The target is crossover junction endodeoxyribonuclease RuvC: MRLLGLDPGLRITGWGVIEVTGNRIGHVADGVVRSDDRLSLAARLAQLHGGIVAVLKAYEPVEAAVEETFVNRNPASTLKLGQARGAVMLAPALAGLVVAEYQPSVVKKAVVGTGGAAKDQVGMMIRTLLPGATLETADAADALAIAICHAHYRAGALSLALARAGGGR

The starting binder is a nanobody, numbered sequentially along its chain: QVQLQESGGGLVQAGGSLRLSCAVSGITDPFYVMYWYRQAPGKQRELVAIILLYGLTSYADSAKGRFTISRDNTKNTVYLQMDNLKPEDTAVYYCNAKRDDTSYWGQGTQVTVSS

Structure prediction before any mutation:
Amino acid sequence: MRLLGLDPGLRITGWGVIEVTGNRIGHVADGVVRSDDRLSLAARLAQLHGGIVAVLKAYEPVEAAVEETFVNRNPASTLKLGQARGAVMLAPALAGLVVAEYQPSVVKKAVVGTGGAAKDQVGMMIRTLLPGATLETADAADALAIAICHAHYRAGALSLALARAGGGR
Amino acid sequence: QVQLQESGGGLVQAGGSLRLSCAVSGITDPFYVMYWYRQAPGKQRELVAIILLYGLTSYADSAKGRFTISRDNTKNTVYLQMDNLKPEDTAVYYCNAKRDDTSYWGQGTQVTVSS
Repeated sequence: MRLLGLDPGLRITGWGVIEVTGNRIGHVADGVVRSDDRLSLAARLAQLHGGIVAVLKAYEPVEAAVEETFVNRNPASTLKLGQARGAVMLAPALAGLVVAEYQPSVVKKAVVGTGGAAKDQVGMMIRTLLPGATLETADAADALAIAICHAHYRAGALSLALARAGGGR
Repeated sequence: QVQLQESGGGLVQAGGSLRLSCAVSGITDPFYVMYWYRQAPGKQRELVAIILLYGLTSYADSAKGRFTISRDNTKNTVYLQMDNLKPEDTAVYYCNAKRDDTSYWGQGTQVTVSS
């Protein structure tokens, strides 16, 4: 089955598609959708949405995942990210896909395993796990990481329970 | 002191199977990621398979459909089941783990597949 990971951003949205067979993961495709910052907000959101629609048609994933927005001290960047996130999530939702959401710390832990990993280590792990990945940008690598996180958790109410059993319930 | 020790190599006829093991000692917490590599004579060491602590796996194209990586975290052991072996699978097989910028390697186990 194919899973879509999405890393929304108003200027650049990363996307990544992986194949999952049992517990085996493999790369299908990755890339970015860009919006033109000379255009109105509405036109930019339409560019992002339309780009993800094209990805859905090309690769036919059955589920999508997106990173949760970190609510921070910068209201303007939070608003822009929320607008982009809405446009991006709408595409798989309208296609009838489940759209799962994951916190950034959960995504990083699912791929790298420790909180001490740098972003370069995330990229290196993605290249190792998915040797066909082009990873032209960090946004595409982040999107693939989100897809892997979803592969982990979609199979993995049991996996979460097993992580707790080592330290008690 | 961390030690990785491979076993299970040997001579096998083409089409046969082998199961490699890598026992890990000297750790308190399991490695998050474990790898199998191989190196054939005159070639560079190449990645064969990866397993994450929670069970996700990835394979090199040469191994897909024929090799299965698994792990038992209670025994700190990783396995490589190799089926439908071909002469081109002849190599020294190494297990590998990484933690805190340190890479740990076993001594390797020889696999020889006769035609």

All structures and effects on binding come from a prediction model's assessment of the interface, not from measurement.

## Variant 1: positions 54 and 57

When Tyr54 to Thr and Thr57 to Trp are introduced into the nanobody's CDR2, the predicted complex is tighter. Thr54 touches the target's His152, as the tyrosine did. Trp57 keeps the backbone-to-backbone hydrogen bonds with target Asn23 and Ile25, but trades threonine's other hydrogen bonds to Asn23 for packing against Asn23 and Arg24. Elsewhere, the binder's Gly55 loses its hydrogen bond to Asn23, and Ser58 its packing against target Leu129.

The broad indole ring may outweigh these losses, although neither mutation is tested alone. Both are carried forward in the parent sequence, the best design so far.

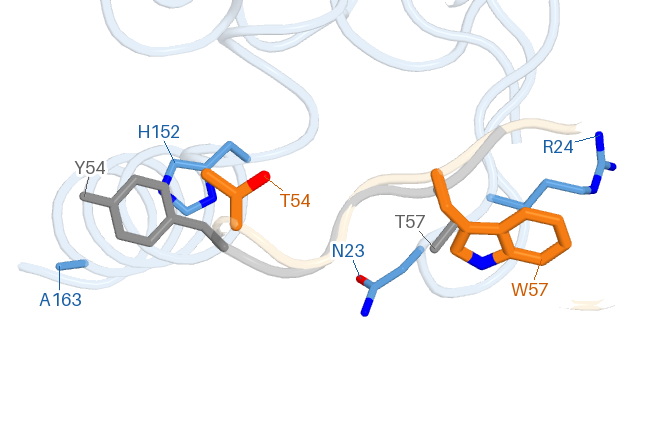
Tyr54 to Thr and Thr57 to Trp near target Asn23, Arg24 and His152, with old side chains gray, new ones orange and target residues blue. Here and below, any dashes link polar atoms that lie close in one sampled model; the description keeps to bonds found in a majority of the models.

## Variant 2: position 56

Introduced into this binder, Leu56 to Gln is a major setback for predicted binding. The parent's CDR2 leucine rests against target Asn23 and the helix residues Ala151 and His152. With glutamine, the model cannot place the binder reliably, perhaps because a polar amide suits a site that leucine can fill without needing hydrogen-bond partners less well. Leu56 stays.

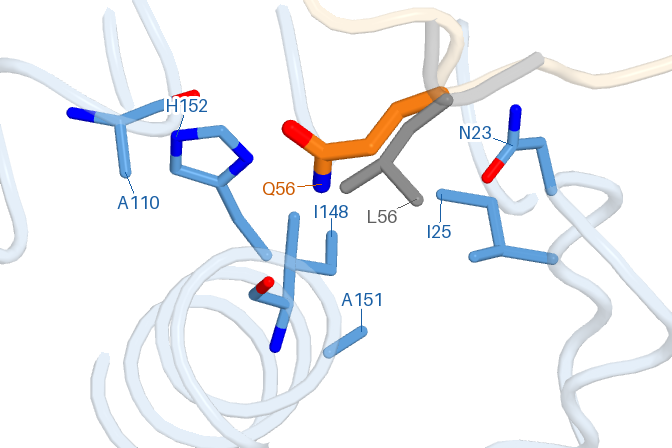
Leu56 to Gln, overlaid on the parent's pose, near target Asn23, Ala151 and His152.

## Variant 3: positions 50 and 56

By the model's reckoning, the variant with Ile50 to Leu and Leu56 to Tyr binds far more weakly than the parent sequence. Ile50, in CDR2, lies against target Thr128 and Leu129. Leucine shifts its branch point, while tyrosine adds a bulky ring at 56. No dependable complex emerges, and either mutation could be responsible.

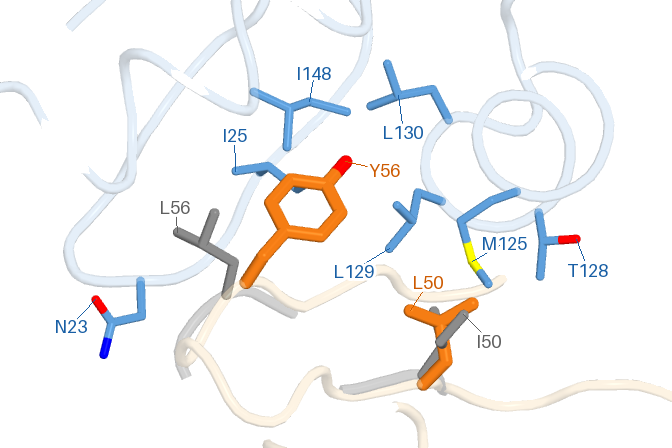
Ile50 to Leu and Leu56 to Tyr on the parent's pose, near target Ile25, Thr128 and Leu129.

## Variant 4: position 55

Adding Gly55 to Tyr to the binder should make binding weaker. Glycine and tyrosine both only graze the target's Asn23, so the contacts do not explain the loss. The parent sequence is retained.

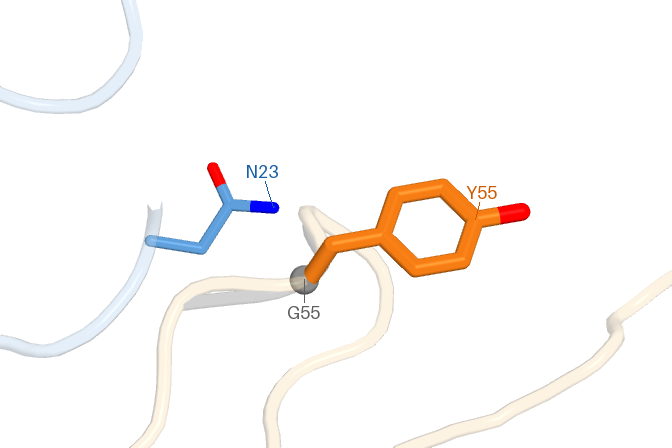
Gly55 to Tyr beside target Asn23.

## Variant 5: positions 32 and 33

When Tyr32 to Glu and Val33 to Ser are introduced into CDR1, the modelled complex is much weaker, and its arrangement uncertain. The parent's Tyr32 hydrogen-bonds to the backbone of target helix residues Lys109 and Ala110, and lies against Ala110, Val112 and Gly113. Val33 meets target Met125. Both replacements remove nonpolar surface, and glutamate cannot normally donate a hydrogen bond, though these effects cannot be separated here.

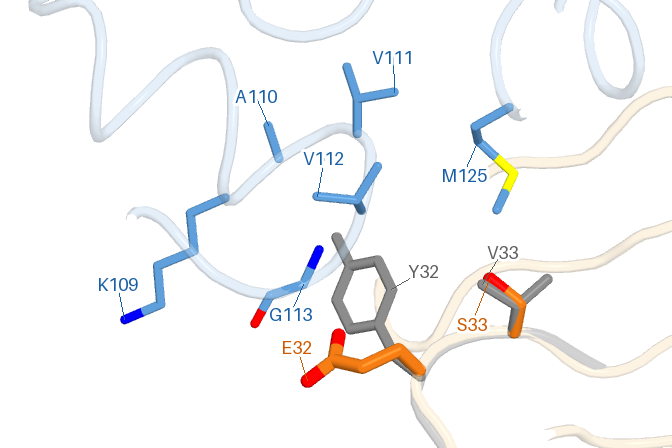
Tyr32 to Glu and Val33 to Ser on the parent's pose, near target Lys109, Ala110 and Met125.

## Variant 6: positions 32 and 52

Introduced together, Tyr32 to Leu and Leu52 to Met sharply reduce predicted binding, leaving no trustworthy placement. Leucine at 32 is hydrophobic but lacks tyrosine's hydroxyl. In CDR2, methionine puts a more flexible chain where Leu52 meets target Leu129. Either change might matter, and neither is kept.

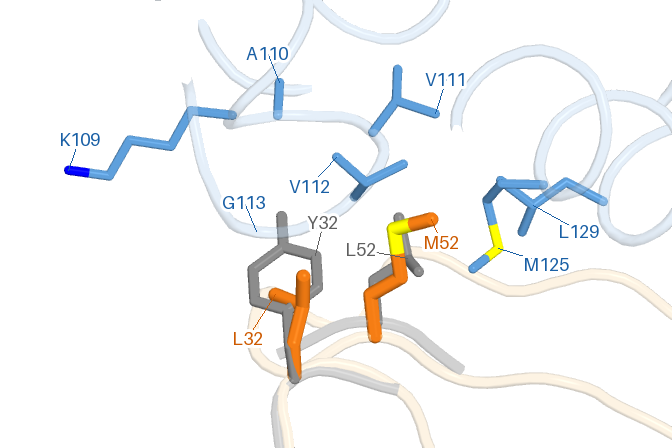
Tyr32 to Leu and Leu52 to Met on the parent's pose, near target Lys109, Ala110 and Leu129.

## Variant 7: positions 32 and 52

In the model's estimate, the variant with Tyr32 to Asn and Leu52 to Ile is a far weaker binder than the parent sequence. Asparagine can donate hydrogen bonds but has less reach than tyrosine, and isoleucine presents a different shape to target Leu129. The binder's position is unresolved, so neither explanation can be checked.

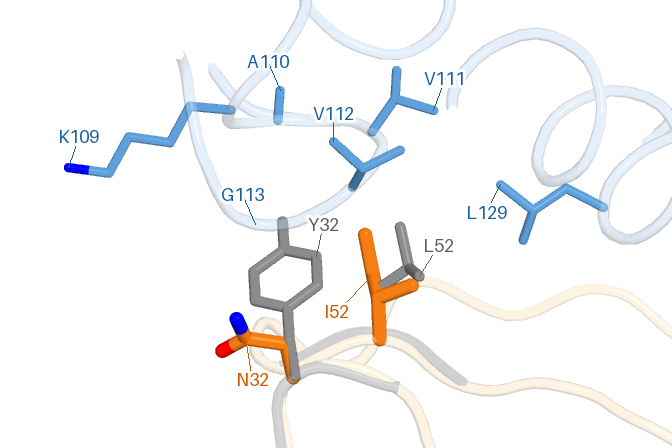
Tyr32 to Asn and Leu52 to Ile on the parent's pose, near target Ala110, Val112 and Leu129.

## Variant 8: positions 32 and 56

Adding Tyr32 to Leu and Leu56 to Ser should weaken binding greatly. The pair removes both the hydroxyl that reaches the target's backbone and most of the side chain facing target Ala151 and His152. The model settles on no convincing complex, and the blame cannot be divided.

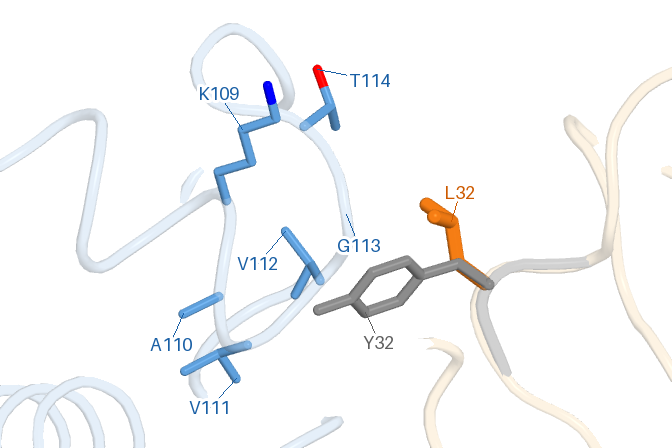
Tyr32 to Leu on the parent's pose, near target Lys109, Ala110, Val112 and Gly113.

## Variant 9: position 56

When Leu56 to Ile is introduced, the predicted complex is far weaker, with no reliable binding geometry. Isoleucine matches leucine in size and is similarly hydrophobic, but branches at the beta carbon, next to the backbone. The site by target Ala151 and His152 therefore seems to select for shape as well as nonpolar character.

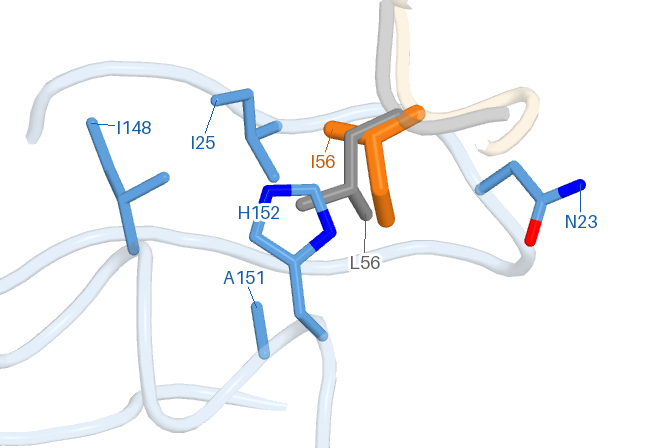
Leu56 to Ile near target Asn23, Ala151 and His152.

## Variant 10: position 32

Introduced alone, Tyr32 to Asn is a severe blow to computed binding, and the docking becomes uncertain. This mutation could thus account for variant 7 by itself. Tyrosine probably succeeds because its ring covers target Ala110, Val112 and Gly113 while holding a hydroxyl within reach of the backbone. None of the replacements offers both features.

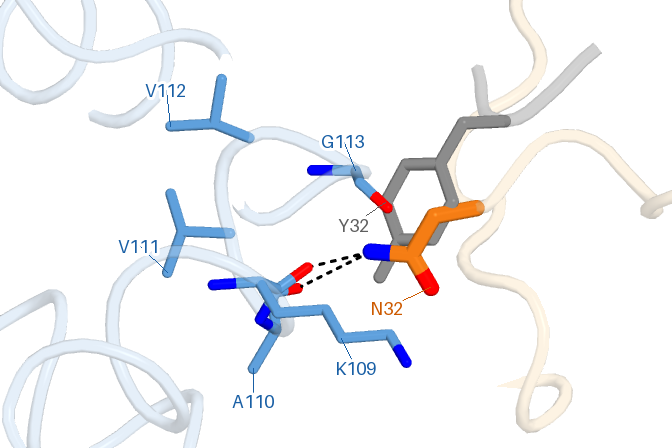
Tyr32 to Asn near target Lys109, Ala110, Val112 and Gly113.

## Variant 11: position 56

As the model judges it, the Leu56 to Thr variant binds much more weakly than the parent sequence. Threonine touches target Ile25 and His152 and hydrogen-bonds to the histidine, but lacks leucine's packing against Asn23 and Ala151. A new hydrogen bond apparently cannot compensate for the poorer fit of a short side chain.

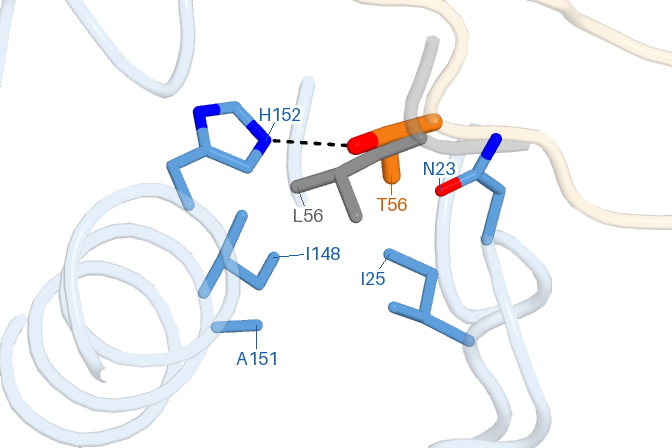
Leu56 to Thr near target Ile25, Ala151 and His152.

## Variant 12: position 56

Adding Leu56 to Val should make binding far weaker. The model gives no credible arrangement from which to read contacts. Valine is nonpolar but shorter than leucine and, like isoleucine and threonine, beta-branched. The site facing target Ala151 and His152 appears to need a fork farther from the backbone.

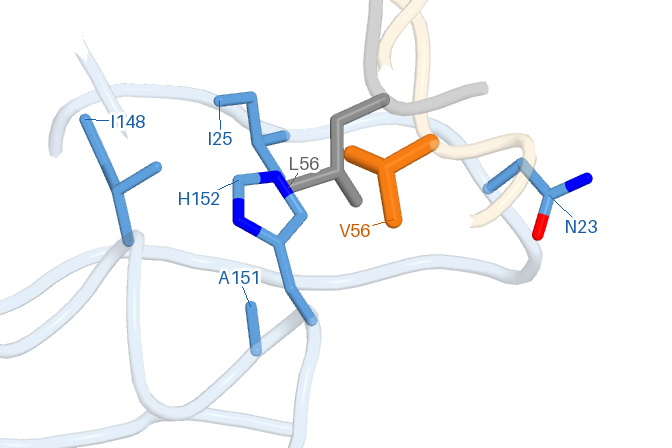
Leu56 to Val near target Asn23, Ala151 and His152.

## Variant 13: position 55

When Gly55 to Leu is introduced, the complex is predicted to be tighter. Leucine only brushes target Asn23, as glycine and tyrosine did, so direct contacts leave the gain unexplained. An effect on the CDR2 loop's conformation is possible but unproven. Leu55 joins the parent sequence.

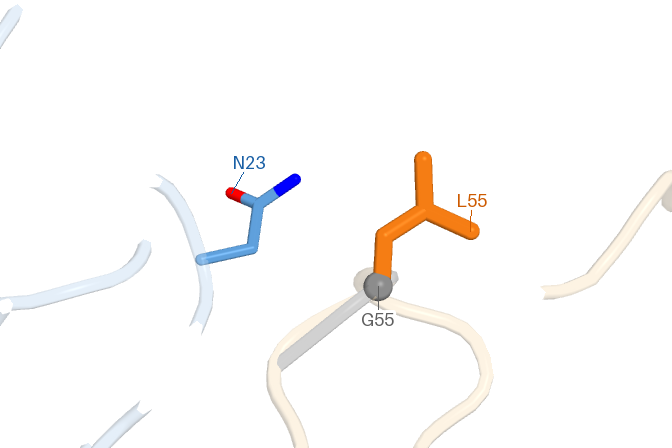
Gly55 to Leu beside target Asn23.

## Variant 14: positions 52 and 56

Introduced into the new parent, Leu52 to Met and Leu56 to Gly are a large setback for expected binding, and the complex is poorly defined. Glycine leaves no side chain to meet target Ala151 and His152. Given the sensitivity of position 56, that could suffice, so methionine's own effect beside target Leu129 remains unknown.

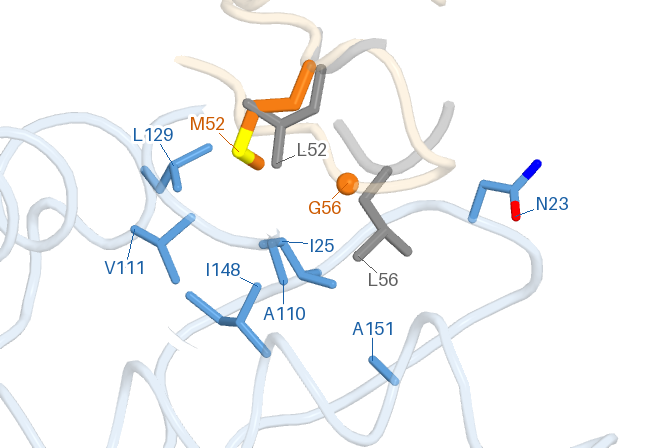
Leu52 to Met and Leu56 to Gly on the parent's pose, near target Asn23, Leu129 and Ala151.

## Variant 15: positions 52 and 55

By the model's reckoning, the variant with Leu52 to Ile and Leu55 to Ser binds far more weakly than the parent sequence and cannot be positioned with confidence. Isoleucine may fit less well against target Leu129, but serine also removes the leucine that helped in variant 13. Neither cause is isolated, and both leucines stay.

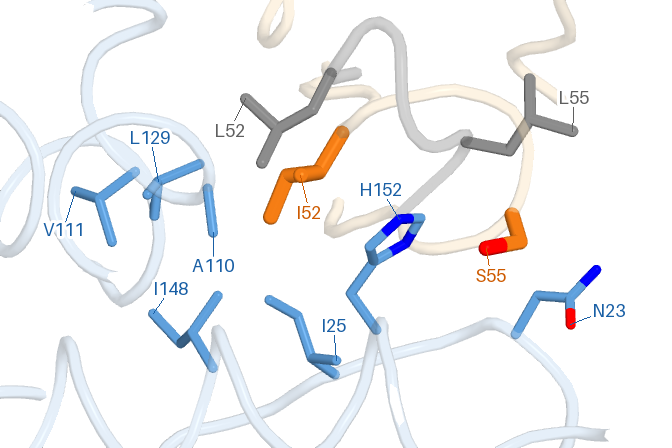
Leu52 to Ile and Leu55 to Ser near target Asn23 and Leu129.

## Variant 16: position 59

Adding Tyr59 to Gly to the binder should make binding tighter. This CDR2 tyrosine leans on target Arg24, whereas glycine makes only marginal contact. Lost packing does not explain a gain, though removing the ring might ease crowding around Arg24, which the binder's Trp57 also meets. The mutation is kept.

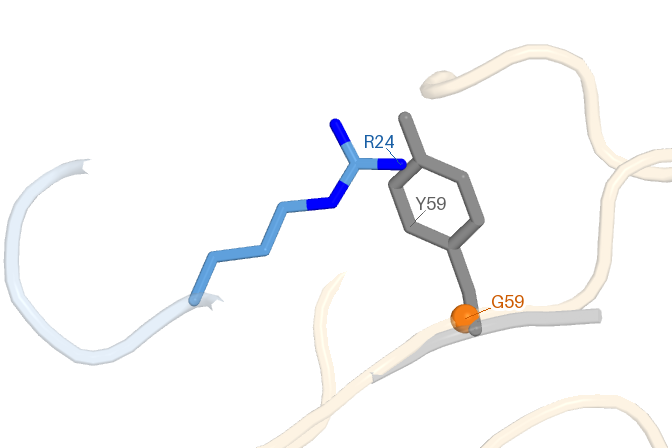
Tyr59 to Gly beside target Arg24.

## The final design and its target

Variant 16 is the best design overall, carrying Tyr54 to Thr, Gly55 to Leu, Thr57 to Trp and Tyr59 to Gly. Its interface is modelled confidently, and its predicted binding is far better than that of the starting nanobody.

Final sequence: QVQLQESGGGLVQAGGSLRLSCAVSGITDPFYVMYWYRQAPGKQRELVAIILLTLLWSGADSAKGRFTISRDNTKNTVYLQMDNLKPEDTAVYYCNAKRDDTSYWGQGTQVTVSS

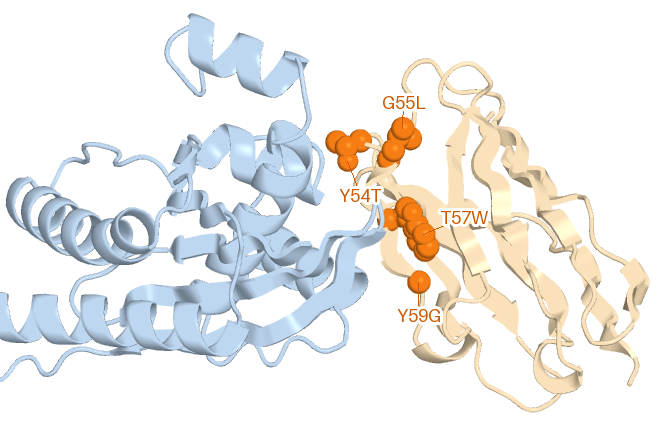
The whole final complex, with the target pale blue, the binder pale orange and side chains that differ from the start as orange spheres.

The predictions most clearly favor two binder residues: Tyr32, whose ring and hydroxyl engage the target from Lys109 to Gly113, and Leu56, whose nonpolar fork fits against target Asn23, Ala151 and His152. They argue against shortening Tyr32 or making position 56 polar or beta-branched.

The favored design also sets the binder's hydrophobic Val33, Ile50 and Leu52 against the target's helical Met125, Thr128 and Leu129, although none is tested alone. Ser58 hydrogen-bonds to the backbone of target Leu129, and Trp57 pairs its backbone with target Asn23 and Ile25. The predictions support Trp57 and Thr54 as a pair. At the edge of the interface, they prefer leucine to glycine at 55, disfavor tyrosine there, and prefer glycine to tyrosine at 59.